# Reading an antibody interface with a bacterial cupin

The target is a bacterial cupin domain protein, from a family known for its β-barrel fold. The site spans strands and loops, where charged and polar side chains surround nonpolar patches of methionine, valine and proline. The binder is an antibody Fv. Nothing here has been tested at the bench: the structures and all effects on binding are a model's predictions.

Target sequence: MNTNVLKDIPYADDKMGKRKVVDTDDILIMQIALKPGQAVPDHNANSNVHLLIIEGTITANLDGTENTLEKGSLTPVAYKTPMQIKNKTDTPATFLVLKTPNPAKMS

Starting design: VH: EVQLVQSGAEVKKPGSSVKVSCKASGGTFSEMTISWVRQAPGQGLEWMGVIIVFEDYPDYAQKFQGRVTITADESTSTAYMELSSLRSEDTAVYYCARVENRRGNVWIDYWGQGTLVTVSS VL: NFMLTQPHSVSESPGKTVTISCTRSSGSITSRSVQWYQQRPGSAPTTVIYRNNNRPSGVPDRFSGSIDSSSNSASLTISGLKTEDEADYYCQSNEYGTNALVFGGGTKLTVL

Folding the sequences together gives this model.
Amino acid sequence: MNTNVLKDIPYADDKMGKRKVVDTDDILIMQIALKPGQAVPDHNANSNVHLLIIEGTITANLDGTENTLEKGSLTPVAYKTPMQIKNKTDTPATFLVLKTPNPAKMS
Amino acid sequence: EVQLVQSGAEVKKPGSSVKVSCKASGGTFSEMTISWVRQAPGQGLEWMGVIIVFEDYPDYAQKFQGRVTITADESTSTAYMELSSLRSEDTAVYYCARVENRRGNVWIDYWGQGTLVTVSS
Amino acid sequence: NFMLTQPHSVSESPGKTVTISCTRSSGSITSRSVQWYQQRPGSAPTTVIYRNNNRPSGVPDRFSGSIDSSSNSASLTISGLKTEDEADYYCQSNEYGTNALVFGGGTKLTVL
Repeated sequence: MNTNVLKDIPYADDKMGKRKVVDTDDILIMQIALKPGQAVPDHNANSNVHLLIIEGTITANLDGTENTLEKGSLTPVAYKTPMQIKNKTDTPATFLVLKTPNPAKMS
Repeated sequence: EVQLVQSGAEVKKPGSSVKVSCKASGGTFSEMTISWVRQAPGQGLEWMGVIIVFEDYPDYAQKFQGRVTITADESTSTAYMELSSLRSEDTAVYYCARVENRRGNVWIDYWGQGTLVTVSS
Repeated sequence: NFMLTQPHSVSESPGKTVTISCTRSSGSITSRSVQWYQQRPGSAPTTVIYRNNNRPSGVPDRFSGSIDSSSNSASLTISGLKTEDEADYYCQSNEYGTNALVFGGGTKLTVL
């Protein structure tokens, strides 16, 4: 299956948008879509994560360190890191969450 | 205001399973984290496990690993906890709870009303 | 992993002040925030303190929380005690990087 992450991006009005792109034992890839002002609920990384920004700009606080992540950035997030991720801009943003291994295989 | 409404009391035989439901309203369910906590008669609170709904991925207390299954159904805004291989010591009130996380600090801000599960022969 | 230890019971007269302690067995009490839950007989718990010293809407300001790093403990203080404050009280925290909740054993407050 080939997925074009630039097409049919799952923005939603009433909640953060999401879709599953890849779901294998070795890797889980989620796509998140945030309209202006939307956020991912605060949580801890449940695997070793990389955040790849596809469009727009995301603010990510990673264990107390604030990062402004622009289009094209690829940011590692270690397992268990507390994360706060928000679109503080006036334009839409979408990014991939690459989890290695799949969180289902972490335990 | 978030509300959590649980299914009714159950009486079960040893060796069977129970599945308790927890319907959420007043918030965005896909963005919730739902924890399950039980309380045996006269005893304290015991954490059983949690699901972060948007990740559709539960985590369990080691004591219940292998016997507990926690799931969420976004279409009905309902979380479930299933406990298998029931024993008499599983007699308890089971609570679902909406959990907040702020910078890795975790607490309960809304509690369900509780579901009494009685395990007797 | 750590434990939270509370006194089994405390008592105090109406109008007075009571303090319930919550001591962490390993690691620092300041590592993660401490919460307090009230449970009246026959009822579900309710949250009275979160993030060390914040009150949810509707919780009276006579409830307060504090942290003492030197004794590695948290405290719930209830001033102006009323008979409706008679309940079980549980402290709670979590380990870094987890959503696992760690509860204290509970304290029965009697208002005499």

Numbering is sequential along each chain, and residues called heavy-chain or light-chain are the antibody's. Each round is compared with the reference, the best design so far.

## The heavy-chain CDR3 loop

Heavy-chain Arg102 only grazes target Asp42, so what does Arg102His do? It is predicted to improve binding and enters the reference. Histidine lies lightly against both Asp42 and Gln84 of the target. A compact ring may fit here better than a long, flexible side chain, though such faint contacts explain little.

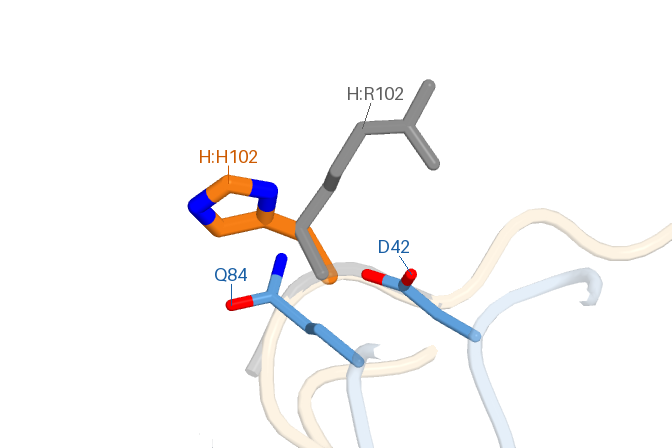
Heavy-chain Arg102His beside target Asp42 and Gln84, with the old side chain gray, the new one orange and target residues blue. Only one of the repeated predictions is pictured each time, with dashes for its possible hydrogen bonds; the description keeps to bonds found in a majority of the models.

Next door, heavy-chain Asn101 rests against target Asp42. What would you expect from Asn101Lys? The change is predicted to weaken binding greatly, and asparagine stays. Lysine keeps the contact and hydrogen-bonds to the Asp42 backbone, and backbone hydrogen bonds appear elsewhere. But heavy-chain Thr28 and Glu31 lose their packing against target Lys15, and Glu31 loses its bond to the target Met16 backbone. Fitting the longer side chain may shift the antibody at the expense of its heavy-chain CDR1.

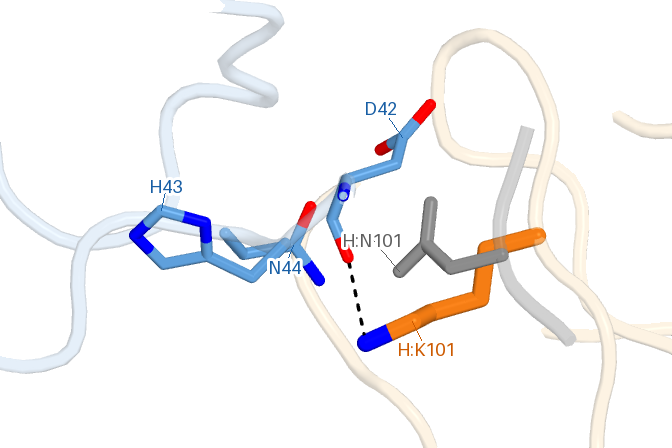
Heavy-chain Asn101Lys with target Asp42, His43 and Asn44.

## The heavy-chain CDR2 and CDR1 loops

Heavy-chain Val53 has no lasting target contact, while heavy-chain Tyr57 lies against target Pro103 and Ala104. How do Val53Leu and Tyr57Phe fare together? They are predicted to boost binding, and both are carried forward. Leucine just reaches target Lys18, and phenylalanine settles against target Asn46 and Pro103. Some contacts disappear, including the salt bridge from heavy-chain Glu74 to target Lys18. Better nonpolar fit may outweigh those losses, but neither change can claim the credit alone.

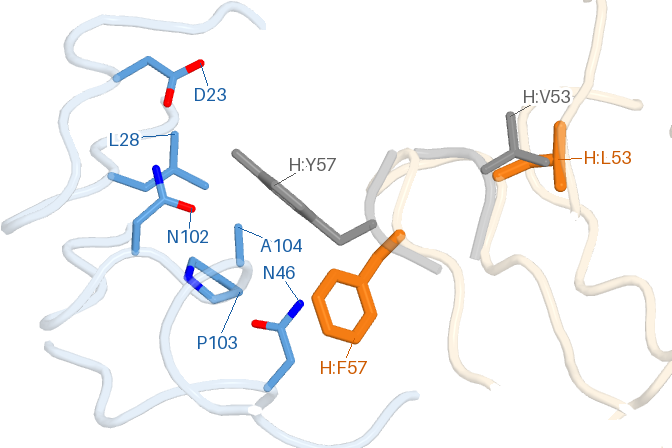
Heavy-chain Val53Leu and Tyr57Phe, with target residues including Asn46, Pro103 and Ala104.

Heavy-chain Glu31 sits against target Lys15 and Pro41 and hydrogen-bonds to the Met16 backbone; light-chain Thr98 skims target Asn44. What follows from Glu31Arg with Thr98Val? The pair is predicted to impair binding severely and is dropped. Arginine retains only Pro41, while valine brushes target Asn44 and Lys80. The charge reversal is the likelier culprit, since it removes a hydrogen-bond acceptor and puts a positive charge near Lys15.

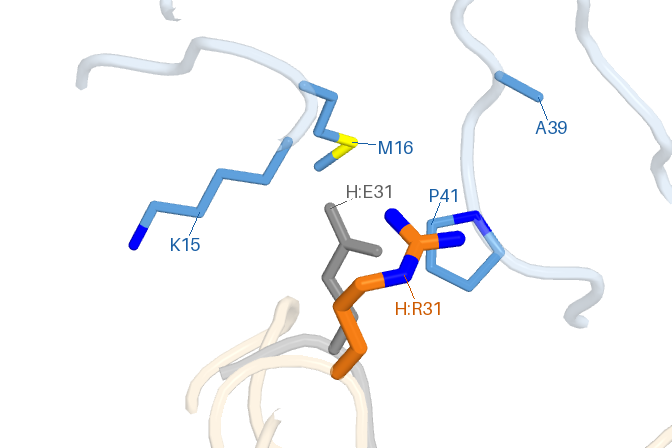
Heavy-chain Glu31Arg with target Lys15, Met16 and Pro41.

## The heavy-chain CDR2 and light-chain CDR3 loops

Heavy-chain Glu55 hydrogen-bonds to target Asn46 and forms a salt bridge with Lys99. Light-chain Tyr96 lies against target Asp63 and Pro82, hydrogen-bonding to the former. What if both shrink, through Glu55Asp and Tyr96Asn? This is predicted to diminish binding, so the reference stands. Aspartate preserves both of the glutamate's interactions, but asparagine manages only a faint touch on target Lys80. Heavy-chain Arg103 also loses its backbone hydrogen bond to target Asp42. Suspicion falls mainly on the missing tyrosine.

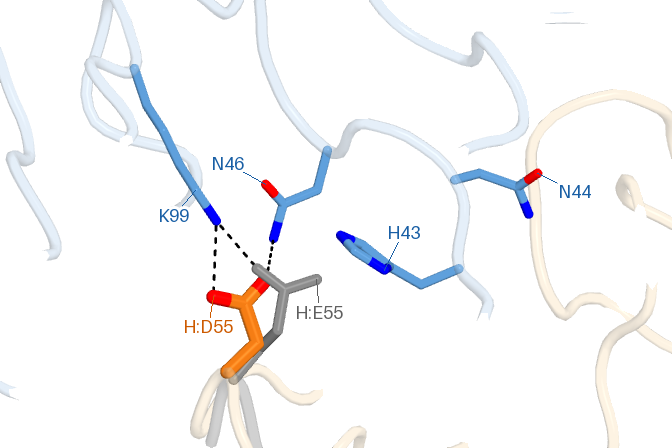
Heavy-chain Glu55Asp with target His43, Asn44, Asn46 and Lys99.

Now take that tyrosine, on target Asp63 and Pro82, along with light-chain Asn99, which grazes target Asn44. Where do light-chain Tyr96Asp and Asn99Gln lead? They are predicted to weaken binding, and neither is kept. Aspartate only skims target Lys80, and glutamine finds no stable partner. Heavy-chain Asn101 gains a hydrogen bond to target Asn44, but heavy-chain Arg103 again loses its backbone bond. Losing the ring probably costs something, and an acid near Asp63 may add repulsion.

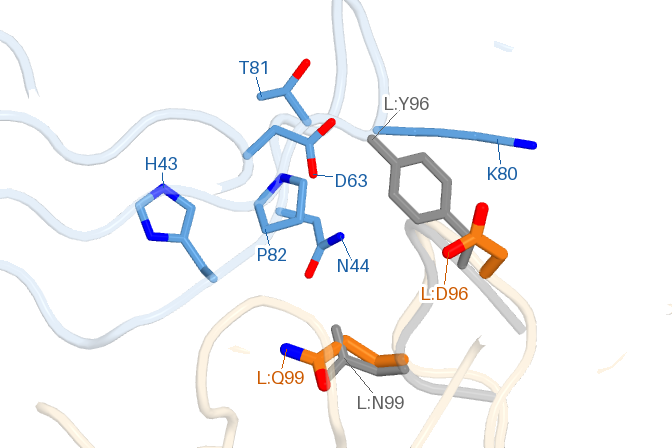
Light-chain Tyr96Asp and Asn99Gln, with target residues including Asn44, Asp63, Lys80 and Pro82.

What does heavy-chain Glu55Leu do alone, given the glutamate's bonds to target Asn46 and Lys99? It is predicted to leave binding about the same, and the reference keeps glutamate. Leucine gives up both polar interactions and leans on target His43. Charged groups pay a price for shedding water, so a salt bridge can be worth less than it looks, and nonpolar contact may be a fair exchange here.

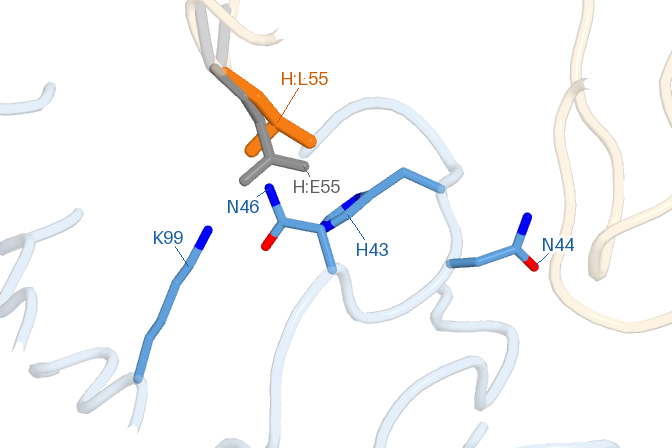
Heavy-chain Glu55Leu with target His43, Asn44, Asn46 and Lys99.

Suppose the same glutamate changes along with heavy-chain His102, which lightly touches target Asp42 and Gln84. What comes of heavy-chain Glu55Gln and His102Arg? The combination is predicted to impair binding and is set aside. Glutamine makes only glancing contacts, with neither the glutamate's bonds nor the leucine's packing, and arginine loses touch with Gln84. Because His102Arg undoes the first round's gain, we cannot assign the decline to glutamine.

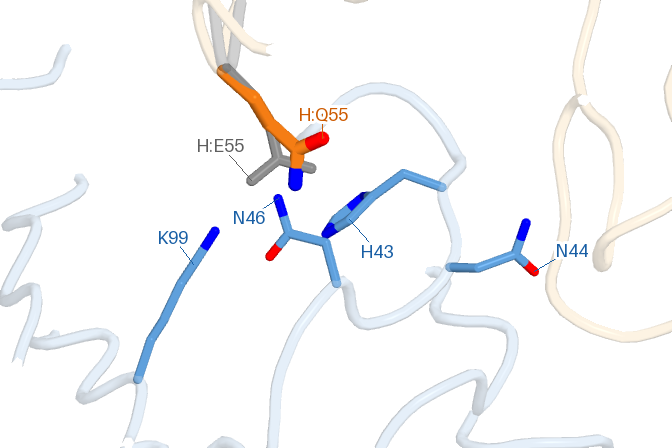
Heavy-chain Glu55Gln with target His43, Asn44, Asn46 and Lys99.

## Around target Asp63, Pro82 and Gln84

Heavy-chain Arg103 bonds through its backbone to target Asp42, and also lies against and hydrogen-bonds to target Gln84. What happens when Arg103Ile accompanies light-chain Tyr96Arg, replacing the ring on target Asp63 and Pro82? Binding is predicted to hold roughly steady, and the reference is unchanged. Isoleucine keeps the backbone bond and fits against target Asn61 and Gln84. The new arginine forms a salt bridge with Asp63, as does light-chain Arg32. Each change may be tolerated, or one may offset the other.

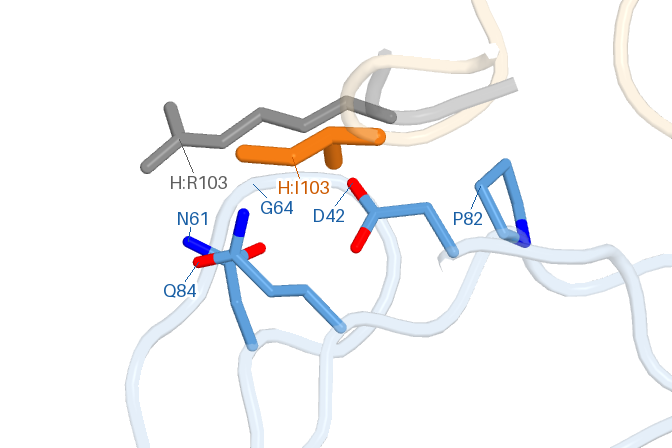
Heavy-chain Arg103Ile, with target residues including Asp42, Asn61 and Gln84.

Return to heavy-chain Glu55, bonded to target Asn46 and Lys99, and light-chain Tyr96, on target Asp63 and Pro82. How about Glu55Gln with Tyr96Leu? Together they are predicted to diminish binding, and the reference stays. Leucine holds Pro82 but not Asp63, and glutamine again touches its neighbors only loosely. Both positions surrender polar bonds without new packing, and either could contribute.

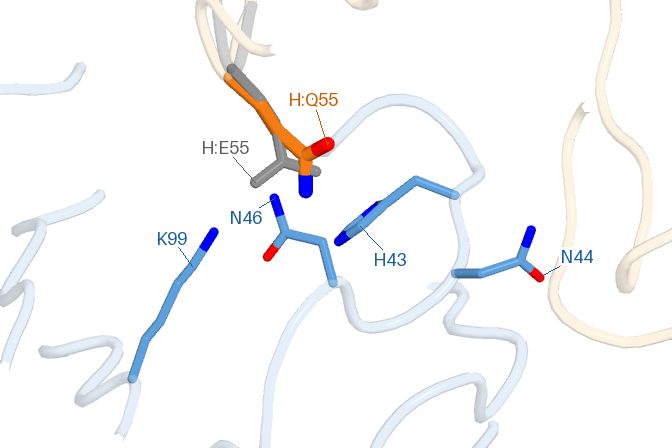
Heavy-chain Glu55Gln among target His43, Asn44, Asn46 and Lys99.

With heavy-chain Arg103 engaging target Asp42 and Gln84, and light-chain Thr98 just reaching target Asn44, what do Arg103Gln and Thr98Tyr bring? They are predicted to weaken binding and go no further. Tyrosine gains packing and a hydrogen bond at target Lys80. Glutamine still hydrogen-bonds to Gln84 but loses the packing there and the backbone bond to Asp42. Arginine and isoleucine both supply those contacts, which suggests they matter, though the bulky tyrosine could carry its own cost.

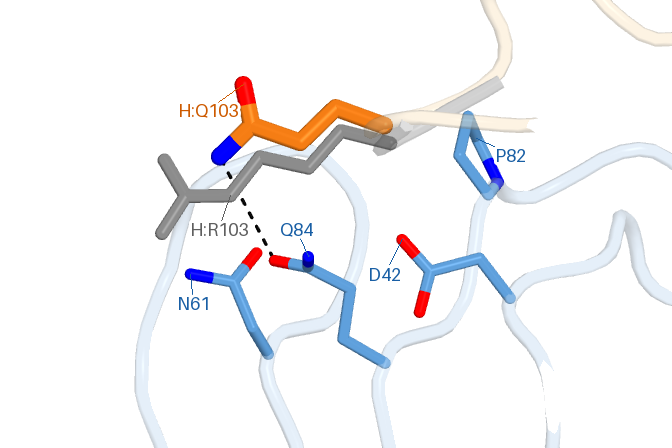
Heavy-chain Arg103Gln with target Asp42, Asn61, Pro82 and Gln84.

## Around target Lys15, Met16 and Pro41

Heavy-chain Phe54 nestles among target Met16, Val40, Pro41 and His43, its backbone bonded to Lys18. Beside it, heavy-chain Glu55 holds target Asn46 and Lys99. What is the effect of Phe54Ile with Glu55His? The pair is predicted to impair binding and is not adopted. Isoleucine keeps most contacts but misses Val40. Histidine meets His43 and hydrogen-bonds to Asn46 without the salt bridge, while heavy-chain Phe57 slips off Asn46. Since Glu55Leu tolerates losing that bridge, poorer packing is the more plausible explanation.

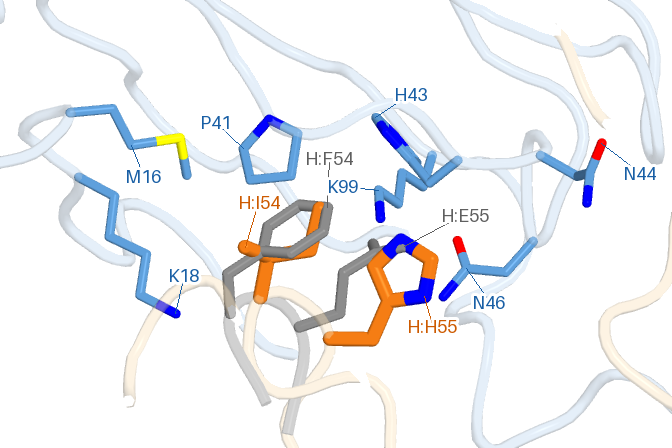
Heavy-chain Phe54Ile and Glu55His, with target residues including Met16, Pro41, His43 and Asn46.

Heavy-chain Thr28 brushes target Asp14 and Lys15, much as heavy-chain His102 brushes target Asp42 and Gln84. What do you make of Thr28Tyr with His102Ser? These changes are predicted to diminish binding, so neither stays. Tyrosine lies against Asp14, heavy-chain Ser30 gains a hydrogen bond to Lys15, and the new serine grazes only Asp42. Losing histidine may matter, as the first round suggests, but the contacts do not settle it.

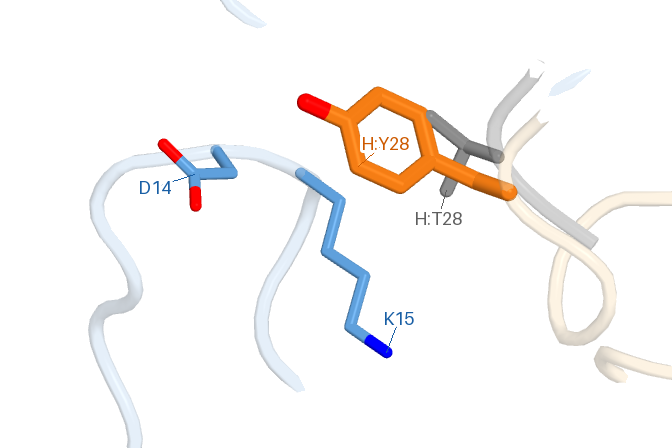
Heavy-chain Thr28Tyr with target Asp14 and Lys15.

Consider that threonine again, at the edge of target Asp14 and Lys15, and light-chain Thr98, at the edge of target Asn44. How do heavy-chain Thr28Ile and light-chain Thr98Ser fare? They are predicted to strengthen binding, and both join the reference. Isoleucine now rests against Lys15, while serine keeps the faint Asn44 contact. Lysine's hydrocarbon stem makes a reasonable partner for a nonpolar side chain, which may explain the gain, although neither change is tested alone.

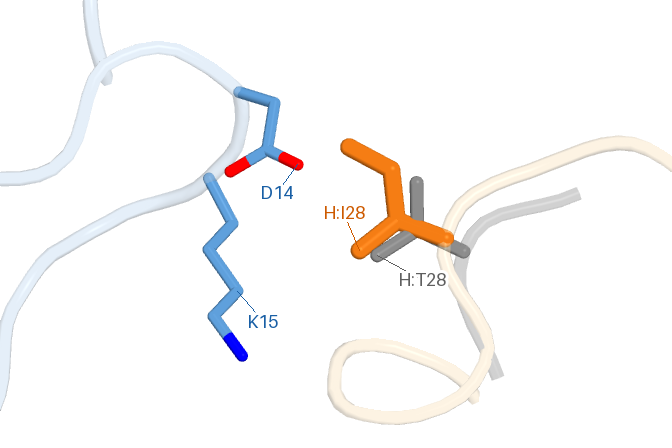
Heavy-chain Thr28Ile with target Asp14 and Lys15.

Heavy-chain Phe54 occupies the patch of target Met16, Val40, Pro41 and His43, and heavy-chain Asn101 leans on target Asp42. What if both grow, through Phe54Tyr and Asn101His? This is predicted to weaken binding, and the reference holds. Tyrosine additionally reaches target Ile32, while histidine adds His43 and a hydrogen bond to target Asn44. Yet heavy-chain Phe57 loses target Asn46, and heavy-chain Arg103 loses its backbone bond to Asp42. Extra bulk may displace neighbors, and a hydroxyl may be costly in nonpolar surroundings.

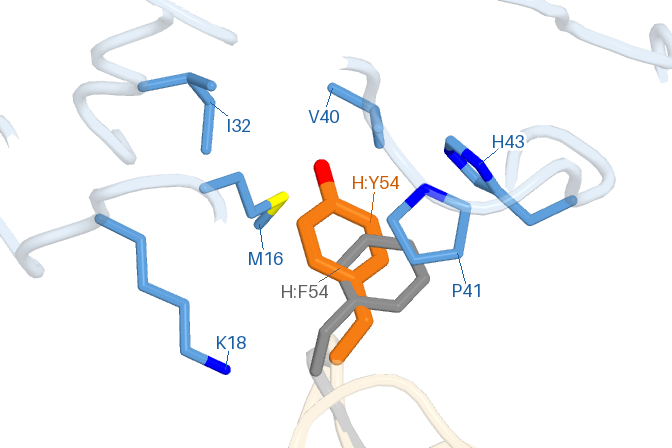
Heavy-chain Phe54Tyr, with target residues including Met16, Ile32, Val40 and His43.

Heavy-chain Glu31 now contacts target Lys15, Met16 and Pro41, still bonded to the Met16 backbone, and light-chain Tyr96 remains on target Asp63 and Pro82. What results from Glu31Arg with Tyr96Lys? The pair is predicted to diminish binding sharply and is discarded. Lysine forms a salt bridge with Asp63 but leaves Pro82. Arginine trades all the glutamate's contacts for a hydrogen bond to the target Asp14 backbone. Both rounds containing Glu31Arg fall steeply, which implicates it without isolating it.

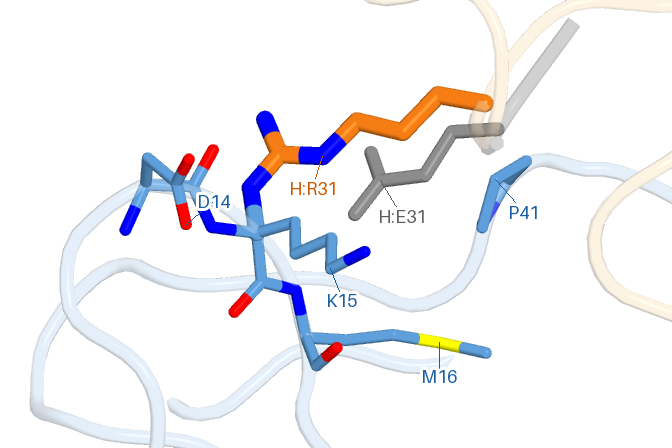
Heavy-chain Glu31Arg with target Asp14, Lys15, Met16 and Pro41.

## The whole interface

The best design of the series carries heavy-chain Thr28Ile, Val53Leu, Tyr57Phe and Arg102His, with light-chain Thr98Ser. Together these are predicted to improve binding greatly over the start, and the interface is modelled with confidence.

Final design: VH: EVQLVQSGAEVKKPGSSVKVSCKASGGIFSEMTISWVRQAPGQGLEWMGVIILFEDFPDYAQKFQGRVTITADESTSTAYMELSSLRSEDTAVYYCARVENHRGNVWIDYWGQGTLVTVSS VL: NFMLTQPHSVSESPGKTVTISCTRSSGSITSRSVQWYQQRPGSAPTTVIYRNNNRPSGVPDRFSGSIDSSSNSASLTISGLKTEDEADYYCQSNEYGSNALVFGGGTKLTVL

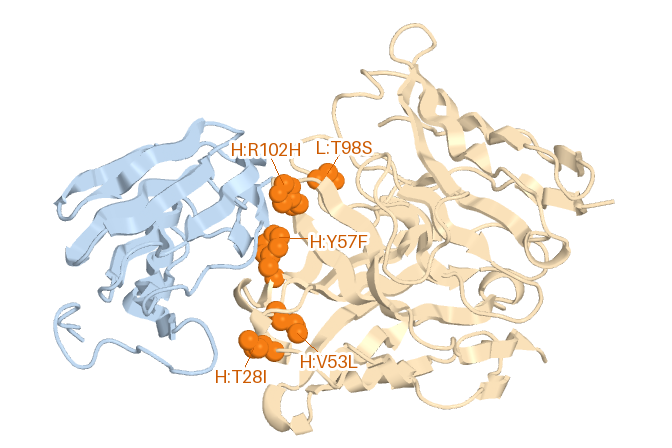
The final complex, with the target pale blue, the antibody pale orange and side chains that differ from the start as orange spheres.

So what does this target want? The predictions favor nonpolar heavy-chain contacts: Ile28 against target Lys15, Phe54 in the patch around target Met16 and Pro41, and Phe57 against target Asn46 and Pro103, accompanied by heavy-chain Leu53. They also favor an acidic heavy-chain Glu31 that bonds to the target Met16 backbone. In heavy-chain CDR3, they favor a compact Asn101, histidine at 102, and a residue at 103 that lies against target Gln84 while keeping its backbone bond to Asp42.

On the light chain, Tyr96 serves both Asp63 and Pro82 of the target, with a small serine nearby at 98. Arginine at 96 breaks even in the one pairing tried. Heavy-chain position 55 accepts either glutamate for its salt bridge or leucine for its packing.

The predictions argue most strongly against lysine at heavy-chain 101 and, from paired changes, arginine at heavy-chain 31. More tentatively, they disfavor light-chain 96 side chains that abandon target Asp63, and any added bulk that wins local contacts while loosening those of neighboring loops.